The target was the Act minimal PKS acyl carrier protein from Actinomycetes.

Target sequence: MANFTIEDLIRVLRACAGEGEPVEAGVEIALLSFGDLGYDSLALLETASVIKREFGVDLPDDVVGELDTPGEFVATVNRKLDEVS

Starting minibinder sequence: SERKRIVLRALNKIEREVDNMIQRKAAIREFKKERGESGFINFLNVVERRQLKNIDELREIYGDEPELRKKIDDLKKILSEKMKEVKQIVKELN

Folding the sequences together gives this model.
């Protein structure tokens, strides 16, 4: 059963690259781009490495390079988790 | 106009992402060490293709207005130039 959440992603992003841009209350973070949040692709690459260690999910660099939003990232991780179950 | 605001915000995001990468030489150095020069260049090529796709989509929707089309085309040139700069930093950093 896959259970990687948007909250998991935000926690790891903040640990790797800091707080990012402020997000107004009520705004759906999953739909903002990483650029809206102030994160570049290098931050995502660091984040993918932490996720591999913590959750056992391998995200190839080319897959990470295609990701534009937190929603896409979370969906991709959960898809990978489902593949191993 | 709202169309102009939407386009300018999207273009500014794209440019800022590349500018931020240029500033992160310590991270670039570590990724180069871990993945090798060619491996990291390939990653940057994927990122550039994603951004070019986003720019092309903006052009499809908003390129009917000559002013917006020009801003989109100008940013596309800037992206290419700045991505070359990031790749050059990768080649030069130890």
């Amino acid at each position: 059963m896959a259970n990687f959440t948007i909250e998991d992603l935000i926690r790891v992003l903040r640990a790797c690259a800091g707080e990012g841009e402020p997000v107004e209350a009520g705004v759906e973070i999953a739909l903002l781009s990483f650029g809206d949040l102030g994160y570049d692709s290098l931050a995502l690459l660091e984040t993918a490495s932490v996720i591999k260690r913590e959750f056992g999910v391998d995200l190839p660099d080319d897959v990470v390079g295609e990701l534009d939003t937190p929603g896409e990232f979370v969906a991709t991780v959960n898809r990978k988790l489902d593949e191993v179950s | 106009s709202e169309r102009k605001r939407i386009v300018l915000r999207a273009l500014n995001k794209i440019e800022r992402e590349v500018d931020n990468m240029i500033q992160r030489k310590a991270a670039i150095r570590e990724f180069k060490k871990e993945r090798g020069e060619s491996g990291f260049i390939n990653f940057l090529n994927v990122v550039e293709r994603r951004q070019l796709k986003n720019i092309d989509e903006l052009r499809e929707i908003y390129g009917d207005e000559p002013e917006l089309r020009k801003k989109i085309d100008d940013l596309k040139k800037i992206l290419s130039e700045k991505m070359k700069e990031v790749k050059q930093i990768v080649k030069e950093l130890n």

Every structure and outcome described here came from computational prediction, and none was measured in an experiment.

Step 1, V47S in helix 3 of the binder, was predicted to be damaging. The valine had rested against target S41, and the serine hydrogen bonded to it instead. Binder R50 also gained a hydrogen bond to S41 but lost one to the backbone of target L67. The new polar contacts may not have repaid the loss of nonpolar packing. The starting design remained the template, the best design so far and the basis for the next mutation.

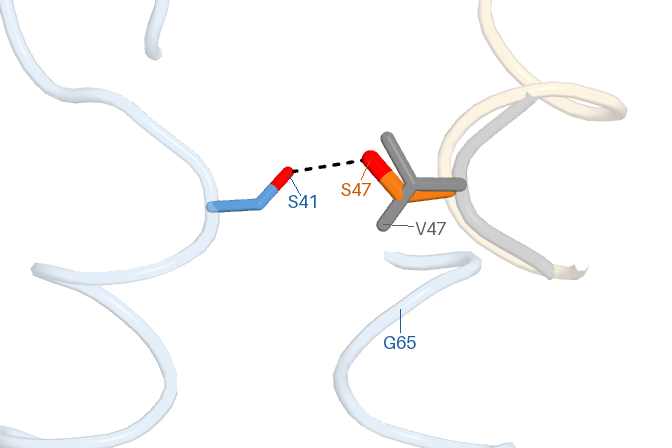
V47S beside target S41 and G65, with the old side chain in gray, the new one in orange and target residues in blue. Dashes in these pictures mark polar contacts in a single prediction; the description keeps to bonds found in a majority of the models.

In step 2, the helix 1 mutation K13G was computed to be favorable. The lysine had hydrogen bonded to target S33, lain against G35 and D36, and formed a salt bridge with D36, whereas glycine hardly reached the target. Nearby binder arginines became involved: R9 met target D36, while R16 contacted target E21 and hydrogen bonded to the G35 backbone. Removing the lysine perhaps made room for them, so even a residue with a salt bridge can be worth replacing. K13G entered the template.

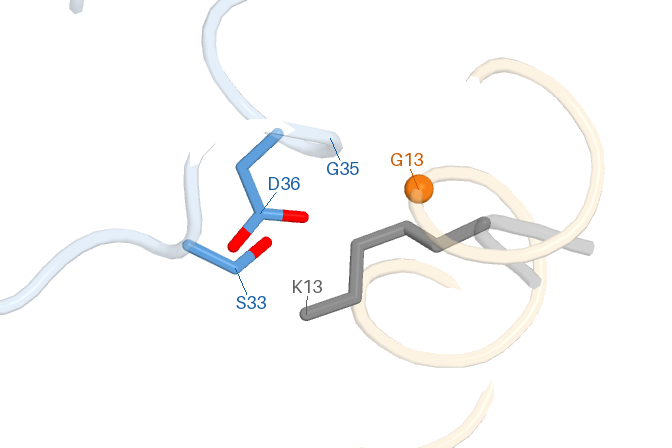
K13G with target S33, G35 and D36.

Step 3 placed R24E in the loop after binder helix 1 and was predicted to be damaging. Arginine had formed salt bridges with target D40 and E46 while leaning on L42. Glutamate only grazed D40 and L42, and binder F31 lost its contact with target E46. The likely cause was the charge reversal, which put a carboxylate beside an acidic patch.

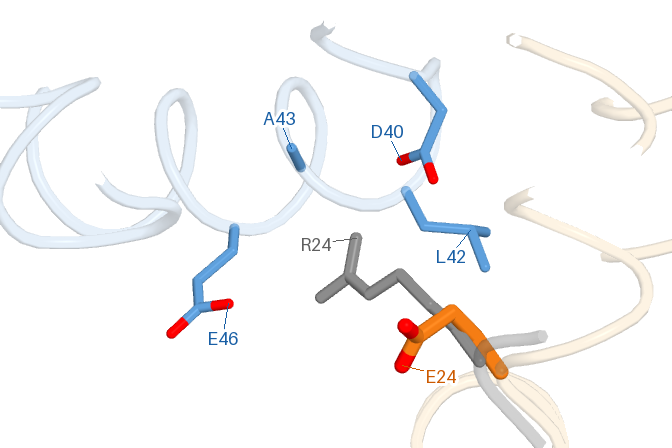
R24E near target D40, L42, A43 and E46.

I28R, in binder helix 2, was computed to be unfavorable in step 4. Neither side chain did more than brush target L42, but the surroundings shifted. Binder R24 and F31 came away from L42, and binder R16 from target E21. New contacts linked binder A27, F31 and R50 to target L42, D61 and L67, respectively. The cost may therefore have been indirect, arising from disturbed packing around L42.

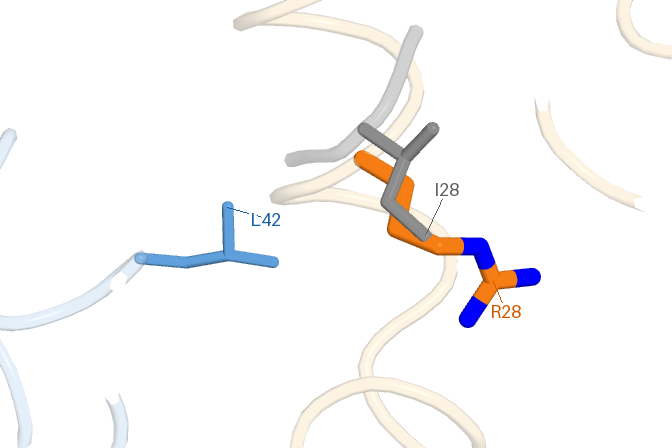
I28R and target L42.

Step 5 combined N20Y in helix 1 with E30K in helix 2, and the pair was predicted to be advantageous. Asparagine had touched target D40. Tyrosine kept that contact, extended to G38 and hydrogen bonded to E21, as its broad ring and terminal hydroxyl allow. Binder E30 had no stable partner, and the lysine only approached target E46, although its positive charge could suit this acidic surface. Neither mutation was tested alone, so the credit could not be divided, and both joined the template.

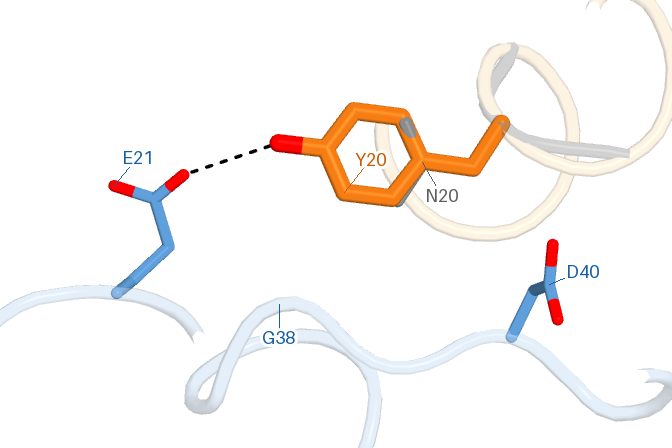
N20Y with target E21, G38 and D40.

In step 6, R35D in helix 2 was computed to be unfavorable. The arginine had lain against target D61 in a salt bridge, and aspartate brought a negative charge close to that same residue. Binder M21 also lost its backbone hydrogen bond to target D40, and binder F31 its contact with target L42. As at position 24, reversing a complementary charge probably explained the result.

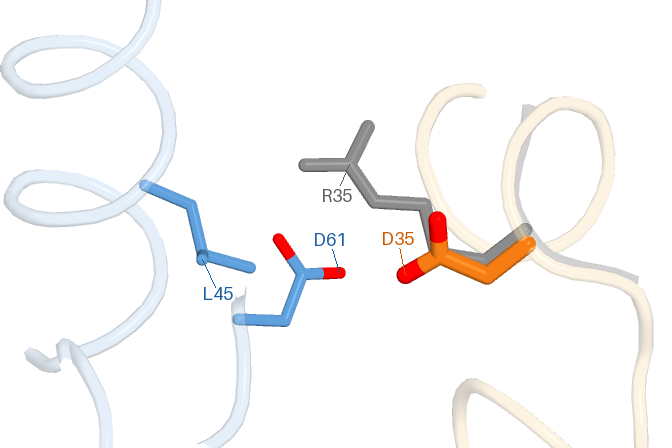
R35D beside target L45 and D61.

Step 7, M21Y in helix 1, was predicted to be severely damaging. Methionine had fitted against target D40 and L42, with a backbone hydrogen bond to D40. Tyrosine still touched both and added a hydrogen bond to target S41, but the backbone bond disappeared and binder V47 lost contact with S41. A rigid ring may have fitted poorly in a space that flexible methionine could adapt to.

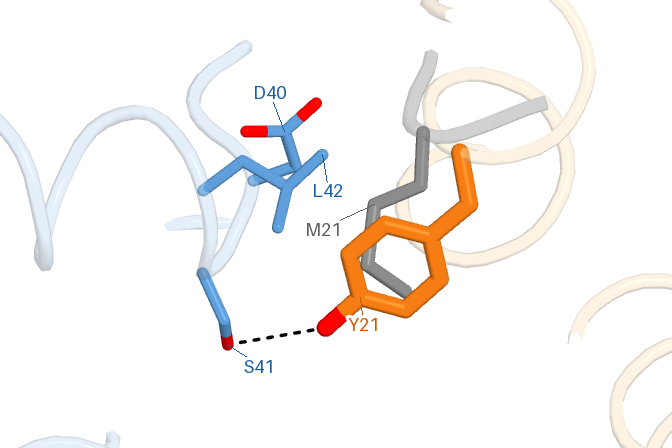
M21Y with target D40, S41 and L42.

The helix 1 mutation E17R, in step 8, was computed to be unfavorable. Glutamate had sat against target D40 and hydrogen bonded to both the backbone and side chain of S41. Arginine kept the side-chain bond but reached elsewhere, touching target F34 and G35, bonding to the L67 backbone and forming a salt bridge with D68. Among other shifts, binder Y20 lost its hydrogen bond to target E21, and binder R50 traded bonds to target S41 and G65 for one to E66. The long side chain may have disrupted more than its salt bridge repaid.

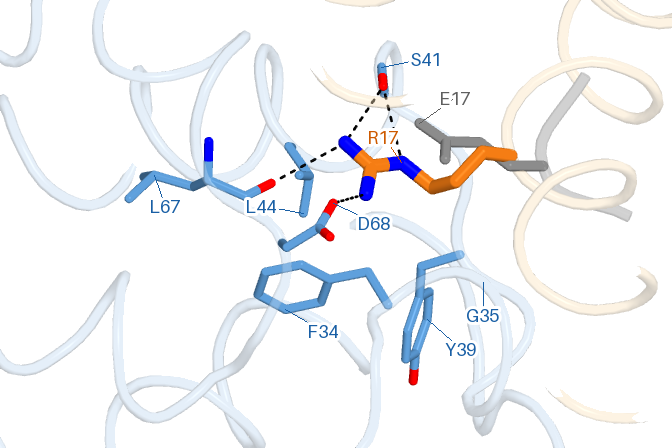
E17R among target residues including F34, G35, S41, L67 and D68.

Step 9 introduced R50W in helix 3, which was predicted to be damaging. Arginine had hydrogen bonded to target S41 and the G65 backbone, lain along E66 and D68, and paired its charge with D68. Tryptophan hydrogen bonded to the E66 backbone and to D68, but made no salt bridge. Its bulky, mostly nonpolar ring was plausibly a poor match for this polar patch.

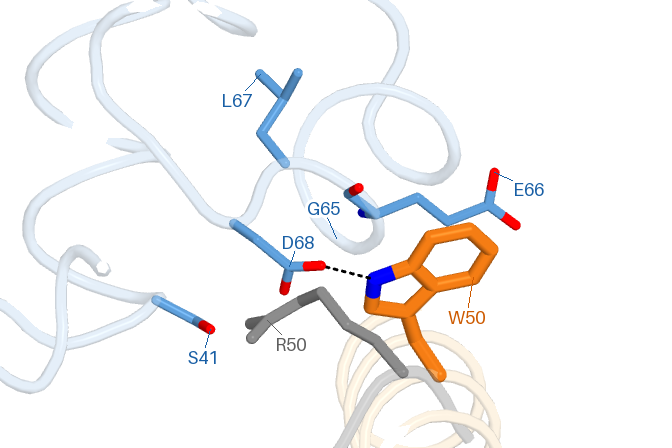
R50W with target S41, G65, E66, L67 and D68.

Together, E17G and R50A were predicted to be tolerated in step 10, leaving the design about level with the template, which was kept. The small residues gave up the hydrogen bonds to target S41 and G65 and the salt bridge with D68. Meanwhile, binder R16 gained a bond to the target D36 backbone, and binder V47 reached target G65. The contacts did not readily explain why so much could be removed. A benefit from one mutation might have masked a cost from the other.

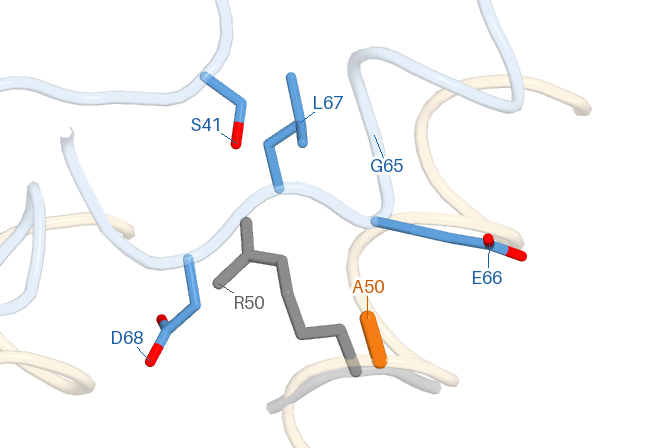
R50A beside target S41, G65, E66, L67 and D68.

In step 11, F43W in helix 3 was computed to be strongly unfavorable. Phenylalanine had nestled among target S41, L45, D61, V64 and G65. Tryptophan reached L42 and hydrogen bonded to the D61 backbone but lost V64, and binder M21 lost its backbone bond to target D40. The larger ring probably could not settle into the same site without displacing its neighbors.

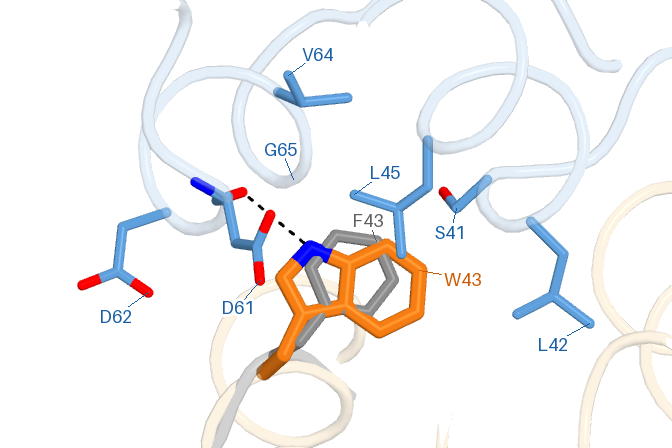
F43W among target residues including L42, L45, D61 and V64.

Step 12, R16H in helix 1, was predicted to be damaging. Arginine had spanned target E21 and the G35 backbone, hydrogen bonding to the latter, whereas histidine contacted only G38. Binder Y20 in turn lost its contact with G38 and its bond to E21. Histidine seemed too short to replace arginine and may also have crowded the tyrosine.

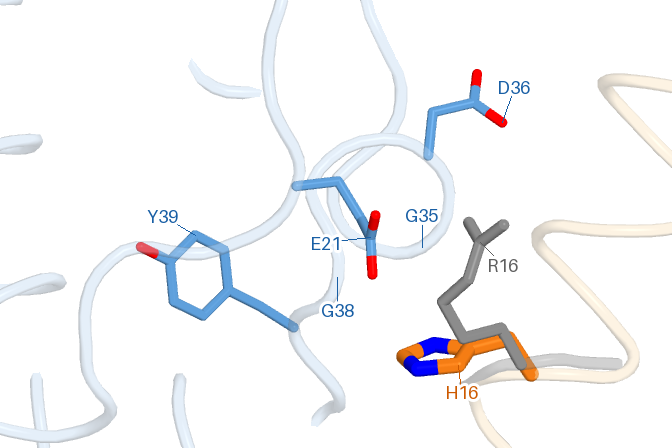
R16H near target E21, G35, D36, G38 and Y39.

Step 13 paired R16L with F43Y and was computed to be highly unfavorable. Leucine made no lasting contact with the target, giving up those with E21 and G35. Tyrosine kept the phenylalanine's partners and added a hydrogen bond to the target S41 backbone, while binder Y20 and M21 lost their bonds to target E21 and D40. Losing the arginine and fitting a hydroxyl into a snug site could each have been costly, but this step did not separate them.

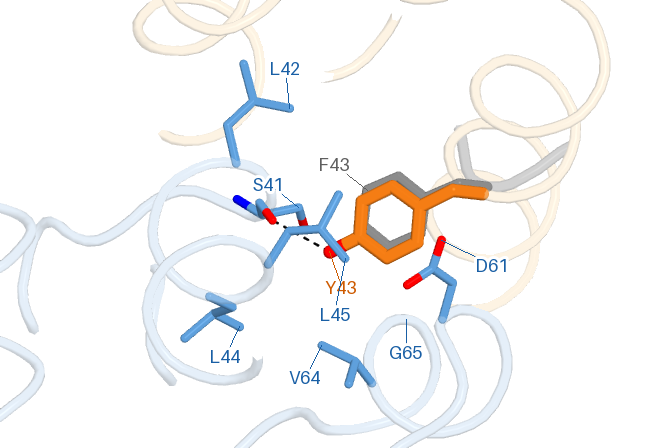
F43Y with target residues including S41, L45, D61, V64 and G65.

R9K in helix 1 and F43V, made together in step 14, were predicted to be severely damaging. Binder R9 had rested on target D36, while lysine only skimmed L32 and D36. Valine retained just D61 from the phenylalanine's target partners, and binder R24 lost contact with target L42. An underfilled site at position 43 was a plausible cause, although R9K may have contributed.

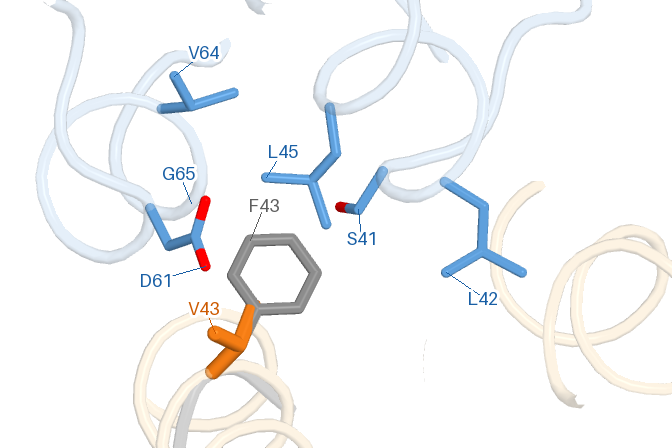
F43V among target S41, L42, L45, D61, V64 and G65.

In step 15, E17N was predicted to be advantageous. Like glutamate, asparagine lay against target D40 and hydrogen bonded to the backbone and side chain of S41. Binder R16 gained a bond to the target D36 backbone, binder V47 met target G65, and binder R50 exchanged its bonds to target S41 and G65 for one to the E66 backbone. A neutral amide probably preserved the hydrogen bonding while easing repulsion from D40, without the bulk of the arginine in step 8. E17N was carried into the template.

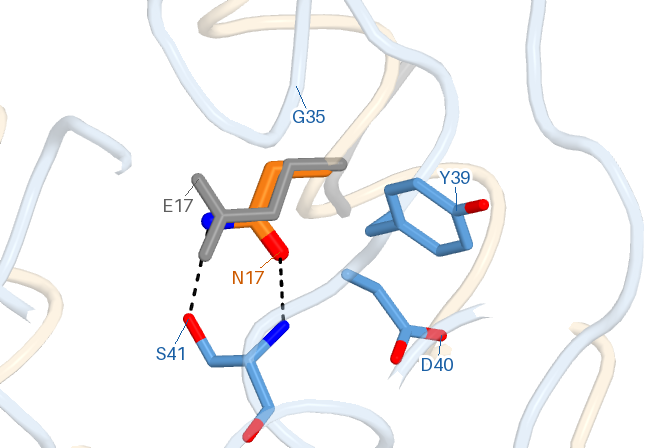
E17N beside target G35, Y39, D40 and S41.

Step 16, V46K in helix 3, was computed to be neutral, and the template kept its valine. That residue had touched target D62, G65 and E66. Lysine retained D62 and G65 without forming a salt bridge, and binder R35 lost its packing against target D61. Simply adding a positive charge near acidic residues was apparently not enough.

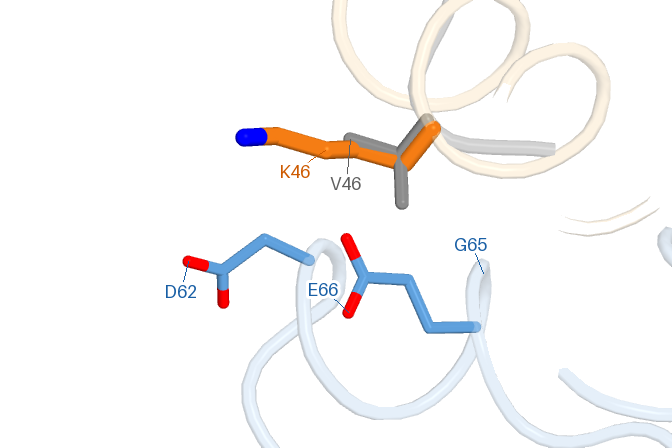
V46K with target D62, G65 and E66.

R50H was predicted to be tolerated in step 17, but offered no clear gain and was not adopted. In this template, arginine formed its salt bridge with target E72. Histidine lost that bridge, kept the contacts with E66 and D68, including the E66 backbone bond, and added a hydrogen bond to D68. Binder R49 lost its salt bridge with E66, and binder Q51 its bond to D68. A smaller polar residue thus seemed adequate here.

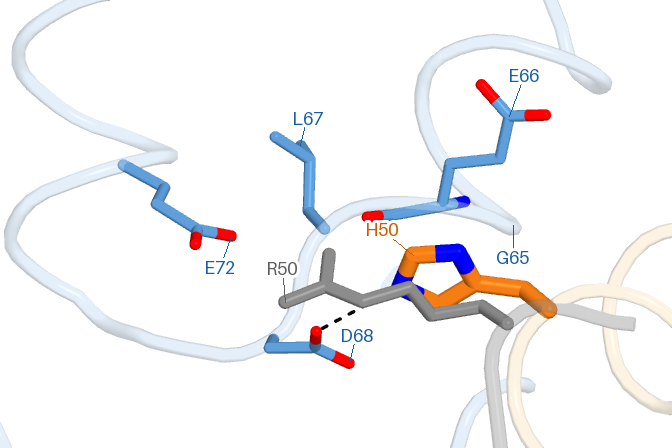
R50H near target G65, E66, L67, D68 and E72.

The best design overall was the template from step 15, carrying K13G, E17N, N20Y and E30K. It was computed to be far more favorable than the starting design, and its interface was predicted with confidence.

Final sequence: SERKRIVLRALNGIERNVDYMIQRKAAIRKFKKERGESGFINFLNVVERRQLKNIDELREIYGDEPELRKKIDDLKKILSEKMKEVKQIVKELN

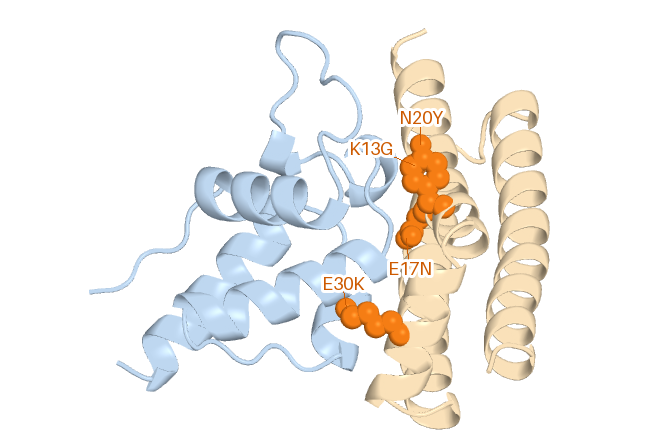
The whole final complex, with the target in pale blue, the binder in pale orange and the side chains that differ from the start as orange spheres.

Taken together, the predictions favored a binder with closely fitted nonpolar side chains around target L42, L45 and V64, supplied by binder M21, F31, F40 and F43. Flexible methionine suited position 21, phenylalanine suited 43, and valine was preferred to serine at nearby 47. The largest predicted losses came with tyrosine at 21 and in every design that replaced F43, although only F43W was tested alone.

Around that center, the predictions favored arginine at binder position 24 facing target D40 and E46, at 35 facing D61, and at 16 reaching E21 and the G35 backbone. They also favored a short, neutral amide at 17 for target S41, glycine over lysine at 13, and Y20 with K30 as a pair. Position 50 accepted arginine or histidine. The changes to avoid were acidic residues at 24 or 35, histidine at 16, and bulky replacements such as arginine at 17 or 28 and tryptophan at 50, even where these offered a new hydrogen bond or salt bridge.